Scientist: Which surface does this nanobody cover on its target, an RNase H type-1 domain-containing protein from Quercus?
Target: MEDVGLMVTTAWGIWTNRNEVRHGKSRKPASVLVGWTKELLENFVMANHSTRPFKDPVEAIWQPPKPSWYKANTNGAVYTQQKETGIGVVIRDHHGEVVAALSKRIKAPLGAVEVEAKAMEEGVRFAWEMGIRDCLFESDSLTVVNAMQRRIEPPSSIINVINGSLSQLYRFREVNFSHVGRSGNKAAHTLAQFAKSVPDQHAWVEEILDCIEGLVAQDVM
Starting nanobody: QVQLQESGGGLVQAGGSLRLSCAASERTDDFAAMGWFRQGPGKEREFAAAIAGYSGILYYADSVKGRFTISRDNDKNTVYLQMNSLKPDDTAVYYCAAGDSADFGRRYDPSYVDYWGQGTQVTVSS

In silico complex, binder last:
């Protein structure tokens, strides 16, 4: 009984269907949605049988998304002395080329998990604004990724931010979430640190900021 | 039903200024972008300026950069186009535009606009 409460089985399908109809796409068959939901429930049962949170393998290096998809890497930074925080978002295509990037200062002393959740929220909103409809959102915060994948109930400090982000997903055609190790998220982290140097926020569209140019090139190998 | 209402058009001498307003029936930050297209005599409707709803990224056509400034007031659900150093070539009907993505501003393409206003005439005399 309690194990079923960690999985939200159908709300995303309803959200996606509305957006797809607006853009001329057909609805997904009910059998596809049921099969996907069943697979998620089976994964949930296995994780809860061990009484441990469900974990994915840690990715050590950044990987490009599949063709016709984009990958949005998100990260947060805490500025303890200023009592502020910052977030960074880097969106890349399947060639690893930057299509958009965001660096945003937040004039509030968020904690570590709170700023990572906020960075994910900003990534979701920014990707949609940029016209991206097939996106893999990636973070080095396993807690945030698991919460967005509905594998755990979010900690109370981030539950509203996570639920707000989930409520925006219906506007996308396809969305996935993944976890990457810190070494595979350095471009987003650098933008989160850069945010202390901007008065509010700065965005780049189809260009690259010098501070991440080397990191982006390194990610493509 | 989203409705966009333009105002502020009129006749002005070359070198002069005008400020266009577009009032939206919904909150301006609920759109991915709002902006302006214009259609001169015998020409196709062309992009002028846009502002992204969440990020605030500004987009300008090359022909208006440095002379036009787009801004918004979310409390009034209004987007503004400040037009300075006006030229006779700026004579056009100016249409407010809004969309569910910023693509009409990124690509200068009216096919990405989801909602249009009725337009306001701007005439720049020599």
């Amino acid at each position: 009984m309690e194990d079923v409460g960690l999985m939200v089985t159908t709300a995303w399908g309803i959200w996606t269907n509305r957006n797809e109809v607006r853009h001329g796409k057909s609805r997904k068959p009910a059998s596809v949605l049921v099969g996907w939901t069943k697979e998620l429930l089976e994964n949930f049962v296995m994780a809860n049988h061990s009484t441990r949170p469900f974990k994915d393998p840690v990715e050590a290096i950044w990987q490009p998304p599949k063709p016709s998809w984009y990958k949005a890497n998100t990260n947060g930074a805490v500025y303890t002395q200023q009592k502020e925080t910052g977030i960074g978002v880097v969106i890349r295509d399947h060639h690893g080329e930057v299509v958009a990037a965001l660096s945003k200062r937040i004039k509030a002393p968020l904690g570590a998990v709170e700023v990572e959740a906020k960075a994910m929220e900003e990534g979701v909103r920014f990707a949609w604004e940029m016209g991206i409809r097939d996106c893999l959102f990636e973070s080095d915060s396993l807690t945030v990724v698991n919460a967005m994948q509905r594998r755990i109930e979010p900690p109370s400090s981030i539950i509203n931010v996570i639920n707000g982000s989930l409520s925006q997903l219906y506007r996308f055609r396809e969305v996935n979430f993944s976890h990457v190790g810190r070494s595979g998220n350095k471009a987003a982290h650098t933008l989160a640190q850069f945010a202390k140097s901007v008065p509010d926020q700065h965005a780049w569209v189809e260009e690259i900021l010098d501070c991440i140019e080397g990191l982006v090139a390194q990610d493509v190998m | 039903q989203v409705q966009l209402q333009e105002s502020g058009g009129g006749l002005v001498q070359a070198g002069g200024s005008l400020r266009l307003s577009c009032a939206a029936s919904e909150r301006t930050d609920d759109f991915a972008a709002m902006g302006w297209f214009r259609q001169g005599p015998g020409k196709e409707r062309e992009f002028a300026a846009a502002i992204a709803g969440y990020s605030g990224i500004l987009y300008y056509a090359d022909s208006v950069k440095g002379r036009f400034t787009i801004s918004r007031d979310n409390d009034k659900n209004t987007v503004y186009l400040q037009m300075n150093s006006l030229k006779p070539d700026d004579t056009a009907v100016y249409y407010c535009a809004a969309g569910d993505s910023a693509d009409f501003g990124r690509r200068y393409d009216p096919s990405y606009v989801d909602y249009w206003g009725q337009g306001t005439q701007v005439t720049v005399s020599s």

Colleague: Mainly the target's helix bearing Arg125, Phe126, Trp128, Glu129 and Met130, the loop after it, and a strand running from Gln201 to Val205. Numbering is sequential along each chain, rather than by an antibody scheme. All structures and binding outcomes here are computed, with no measured affinities behind them.

Scientist: What does S55Q do, in the binder's CDR2?

Colleague: It brings a large predicted loss. Ser55 hydrogen-bonds to the target's Glu129 and, through backbone, to Glu129 and Gln201. With glutamine, no reliable pose emerges, perhaps because the longer side chain does not fit.

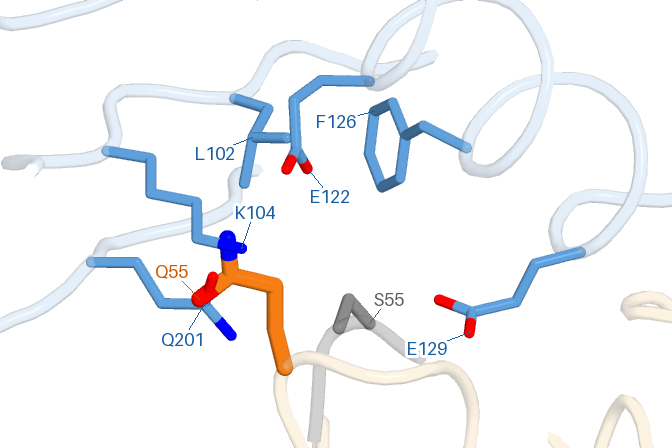
S55Q on the earlier pose near Glu129 and Gln201, with the old side chain gray, the new one orange and target residues blue. Only one of the repeated predictions is pictured each time, with dashes for its possible hydrogen bonds; the text counts only contacts that most of the models share.

Scientist: And the shorter S55D?

Colleague: Predicted binding is again greatly reduced, and the placement is uncertain. Aspartate would put a negative charge where serine bonds to the target's Glu129, so repulsion is plausible.

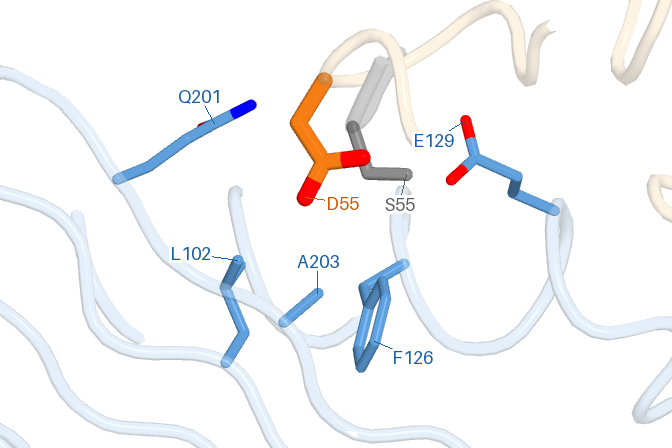
S55D on the earlier pose near the target's Phe126, Glu129 and Gln201.

Scientist: What about R106D in CDR3?

Colleague: That mutant scores far below the start. Arg106 forms a salt bridge with the target's Glu206, lies against Met130 and hydrogen-bonds to its backbone. Aspartate yields no dependable pose, probably because it faces Glu206 with a like charge.

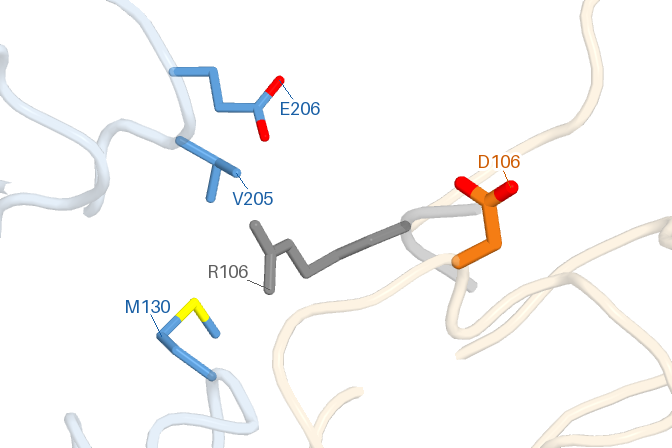
R106D on the earlier pose near the target's Met130, Val205 and Glu206.

Scientist: How does A52H fare in CDR2?

Colleague: The calculation strongly disfavors it. Ala52 rests against the target's Glu129, whereas histidine leaves the complex without a convincing arrangement. There may be no room for a ring.

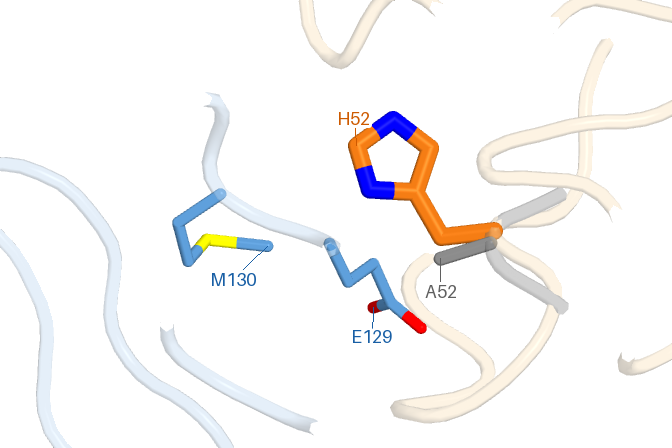
A52H beside the target's Glu129 and Met130.

Scientist: And G53L, next door?

Colleague: Predicted affinity rises, making this the best design so far. Leucine, like glycine, only grazes the target's Glu129, so any benefit seems indirect. The binder's Asp30 gains a salt bridge with Arg171, Ala32 settles against Glu129, and Asp100 gains a backbone hydrogen bond with Trp128, though Ala102 stops packing against Glu129.

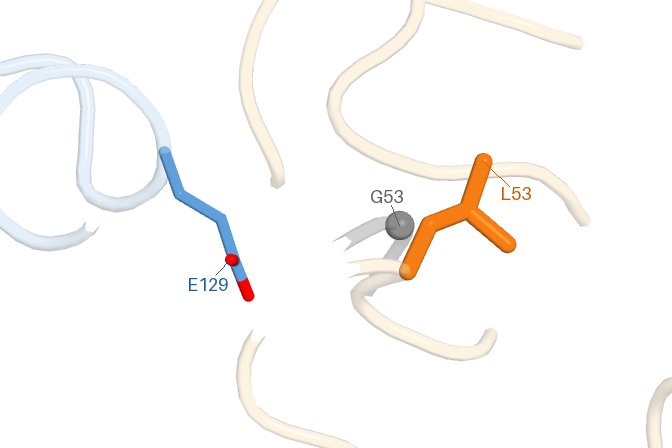
G53L beside the target's Glu129.

Scientist: Keeping Leu53, what does S101A do in CDR3?

Colleague: Predicted affinity falls sharply. Ser101 only brushes the target's Trp128, Glu129, Gly131 and Arg133, and alanine's contacts are similarly faint. But the pose shifts: the binder's Ile57 and Tyr59 meet Phe126 and Val205 respectively, while Asp100 loses its bond to Trp128. The hydroxyl may help hold the loop's shape.

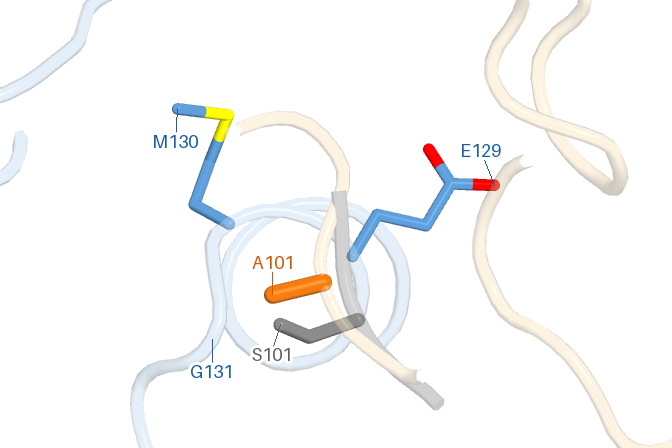
S101A near the target's Glu129, Met130 and Gly131, with the old binder laid onto the new pose.

Scientist: What about F31Y in CDR1?

Colleague: Predicted binding is essentially unchanged, so Phe31 stays. Either ring just skims the target's Trp128. The binder's Asp30 loses its salt bridge with Arg171, at no evident net cost.

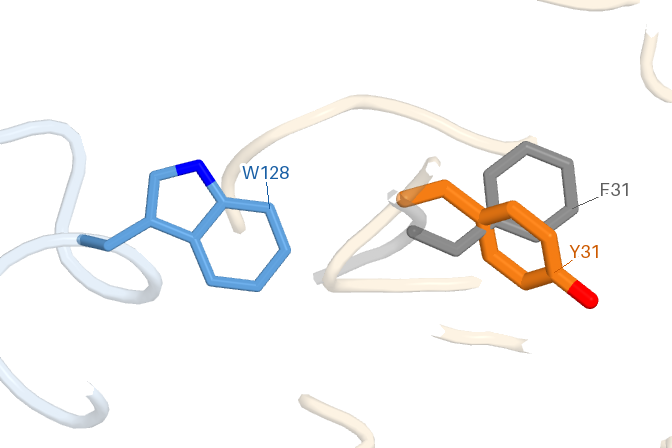
F31Y near the target's Trp128, with the old binder laid onto the new pose.

Scientist: And I57T in CDR2?

Colleague: It scores far below the best design so far. Ile57 sits against the target's Met130 and Ala203, and threonine gives no trustworthy pose. A smaller, more polar side chain probably covers this hydrophobic patch poorly.

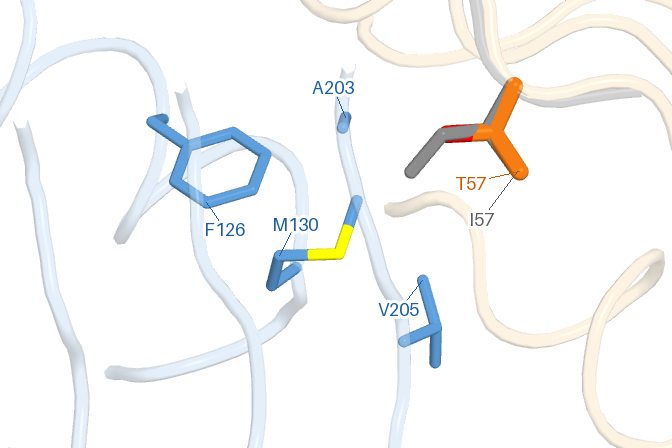
I57T on the earlier pose near the target's Phe126, Met130, Ala203 and Val205.

Scientist: How does A102L do in CDR3?

Colleague: It is a predicted loss. Leucine keeps alanine's backbone-to-backbone hydrogen bond with the target's Glu129 and adds contact with Met130, while the binder's Ile57 reaches Phe126. However, Asp30 loses its bridge to Arg171, Ala52 its packing against Glu129, and Ser55 its packing against Phe126. The bulk may nudge neighboring loops aside.

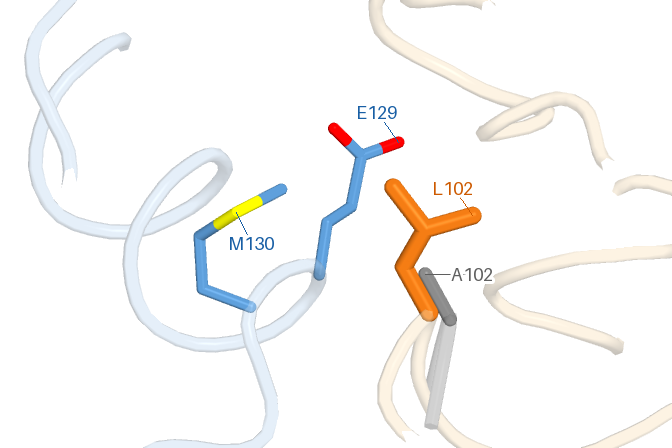
A102L beside the target's Glu129 and Met130.

Scientist: Back at position 57, what about I57F?

Colleague: Predicted binding is improved, and the change joins Leu53 in the best design so far. Where isoleucine meets the target's Met130 and Ala203, phenylalanine lies along Ala203, Trp204 and Val205. Together with the threonine result, this suggests the strand suits a broad hydrophobic side chain.

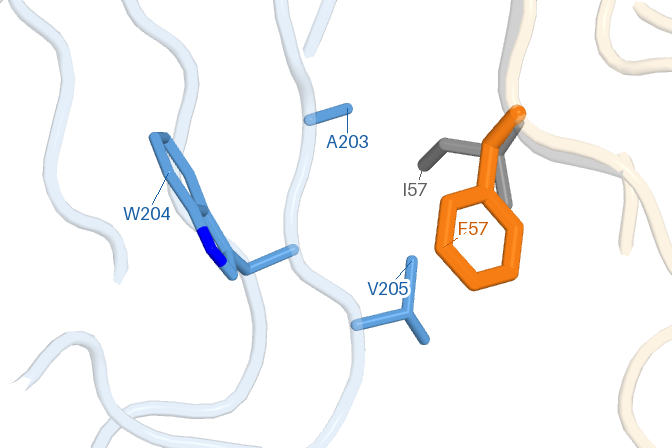
I57F by the target's Ala203, Trp204 and Val205, with the old binder laid onto the new pose.

Scientist: And its neighbor, G56V?

Colleague: A large loss is predicted. Gly56 lightly touches the target's Gln201, whereas valine makes no lasting contact and the binder adopts another pose. The CDR2 turn may need glycine's backbone freedom.

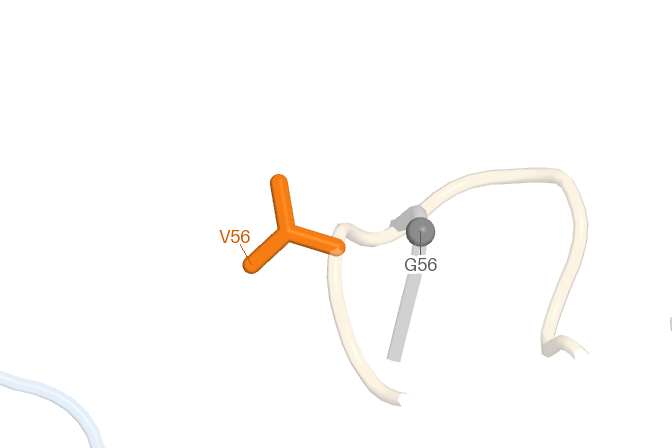
G56V, with the old binder laid onto the new pose.

Scientist: What happens with Y54Q, in the same loop?

Colleague: Predicted affinity drops steeply. Tyr54 lies against the target's Glu122, Arg125 and Phe126, hydrogen-bonds to Glu122, and makes backbone bonds with Glu129 and Gln201. Glutamine, in a different pose, meets Trp128 and Glu129 and bonds to Arg133. The flat ring probably helps seat the loop on the helix.

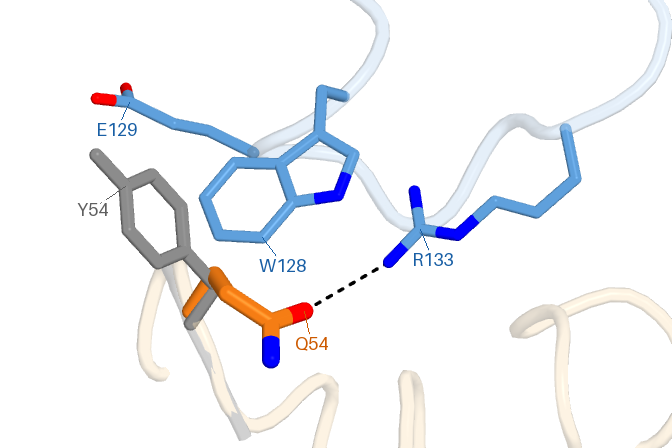
Y54Q near the target's Trp128, Glu129 and Arg133, with the old binder laid onto the new pose.

Scientist: What about S55T?

Colleague: That mutant is strongly disfavored by the calculation. Threonine keeps serine's hydrogen bonds to the target's Glu129 and Gln201 and its contact with Phe126. It even adds packing against Glu129, while the binder's Arg106 reaches Val205. The contacts don't explain the loss, though all three replacements here are larger than serine, hinting at tight space.

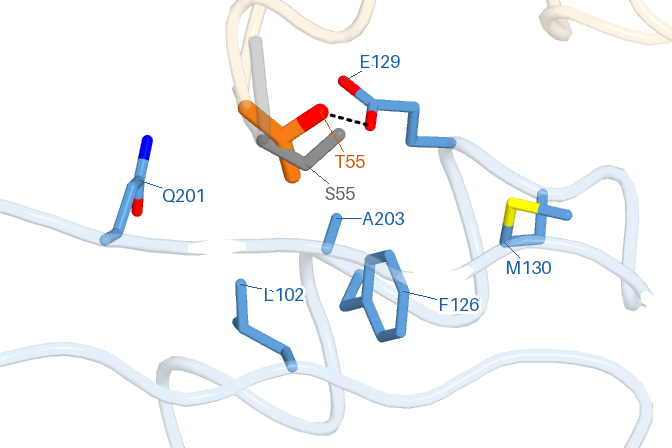
S55T among the target's Phe126, Glu129 and Gln201.

Scientist: And R27K in CDR1?

Colleague: It brings a predicted gain and is carried forward with Leu53 and Phe57. Neither arginine nor lysine touches the target consistently. Elsewhere, the binder's Asp29 gains a backbone hydrogen bond with Arg171, and Tyr54 trades its Glu122 bond and Phe126 contact for packing against Trp128. An indirect adjustment of the loops is possible, but the cause is unclear.

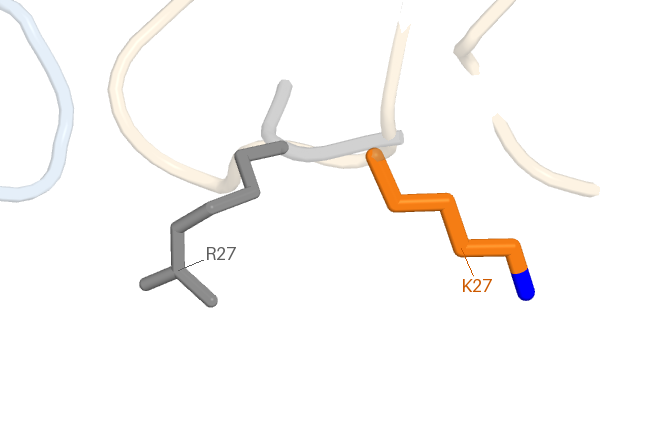
R27K, with the old binder laid onto the new pose.

Scientist: What does D30G do, further along CDR1?

Colleague: Predicted binding is much reduced. Asp30 leans on the target's His23 and pairs with Arg171, while glycine merely brushes Trp128. Since F31Y loses that salt bridge with little effect, the lost packing or a floppier loop may also matter.

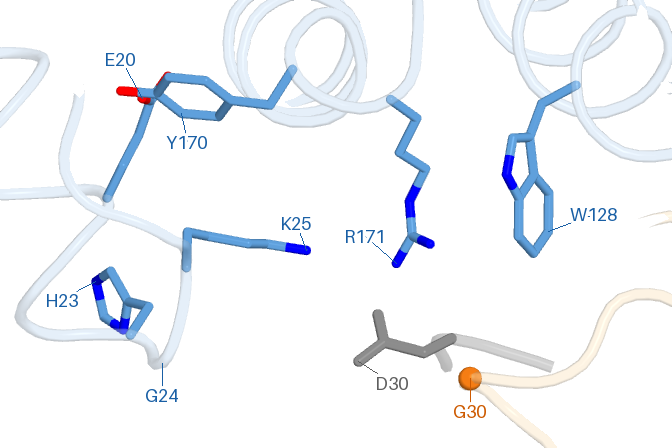
D30G near the target's His23, Trp128 and Arg171.

Scientist: And Y115R in CDR3?

Colleague: It scores about level with the best design so far, so Tyr115 stays. Tyrosine has only glancing contact with the target's His23 and Gly24, and arginine has no persistent contact, suggesting a peripheral position.

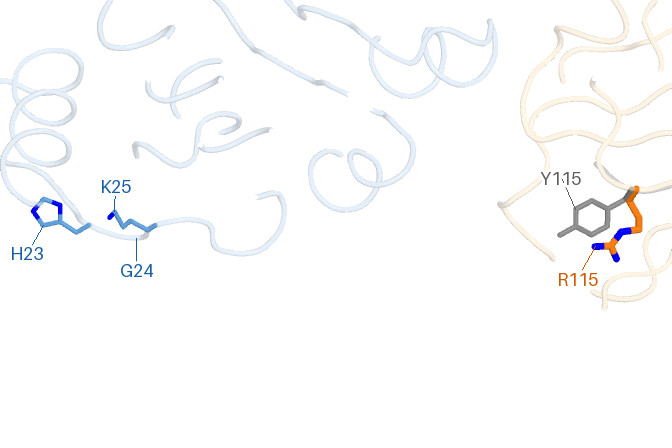
Y115R near the target's His23, Gly24 and Lys25.

Scientist: Which design is best overall?

Colleague: R27K+G53L+I57F, which has a confidently modelled interface and a large predicted gain over the start.
Final nanobody: QVQLQESGGGLVQAGGSLRLSCAASEKTDDFAAMGWFRQGPGKEREFAAAIALYSGFLYYADSVKGRFTISRDNDKNTVYLQMNSLKPDDTAVYYCAAGDSADFGRRYDPSYVDYWGQGTQVTVSS

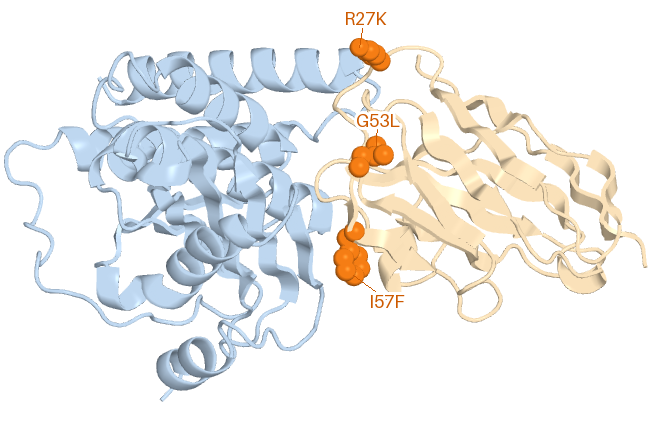
The final complex, with the target pale blue, the binder pale orange and the changed side chains as orange spheres.

Scientist: So what does this target want from a binder?

Colleague: The predictions favor a CDR2 fitted closely around the target's Glu129: small Ala52, aromatic Tyr54 against Arg125 and Trp128, hydrogen-bonding Ser55 and flexible Gly56. They favor a broad hydrophobic ring at binder position 57 for the Ala203 to Val205 strand.

Complementary charges surround this core, with the binder's Arg106 facing Glu206, Asp30 facing Arg171, and Asp100, which is never varied, facing Lys25 and Arg133. Ser101 and a small Ala102 are preferred in CDR3, while Leu53 and Lys27 appear to help indirectly.

The predictions argue against extra bulk at binder positions 52, 55, 56 and 102, acidic side chains at 55 or 106, and trimming the side chains at 30, 54, 57 or 101.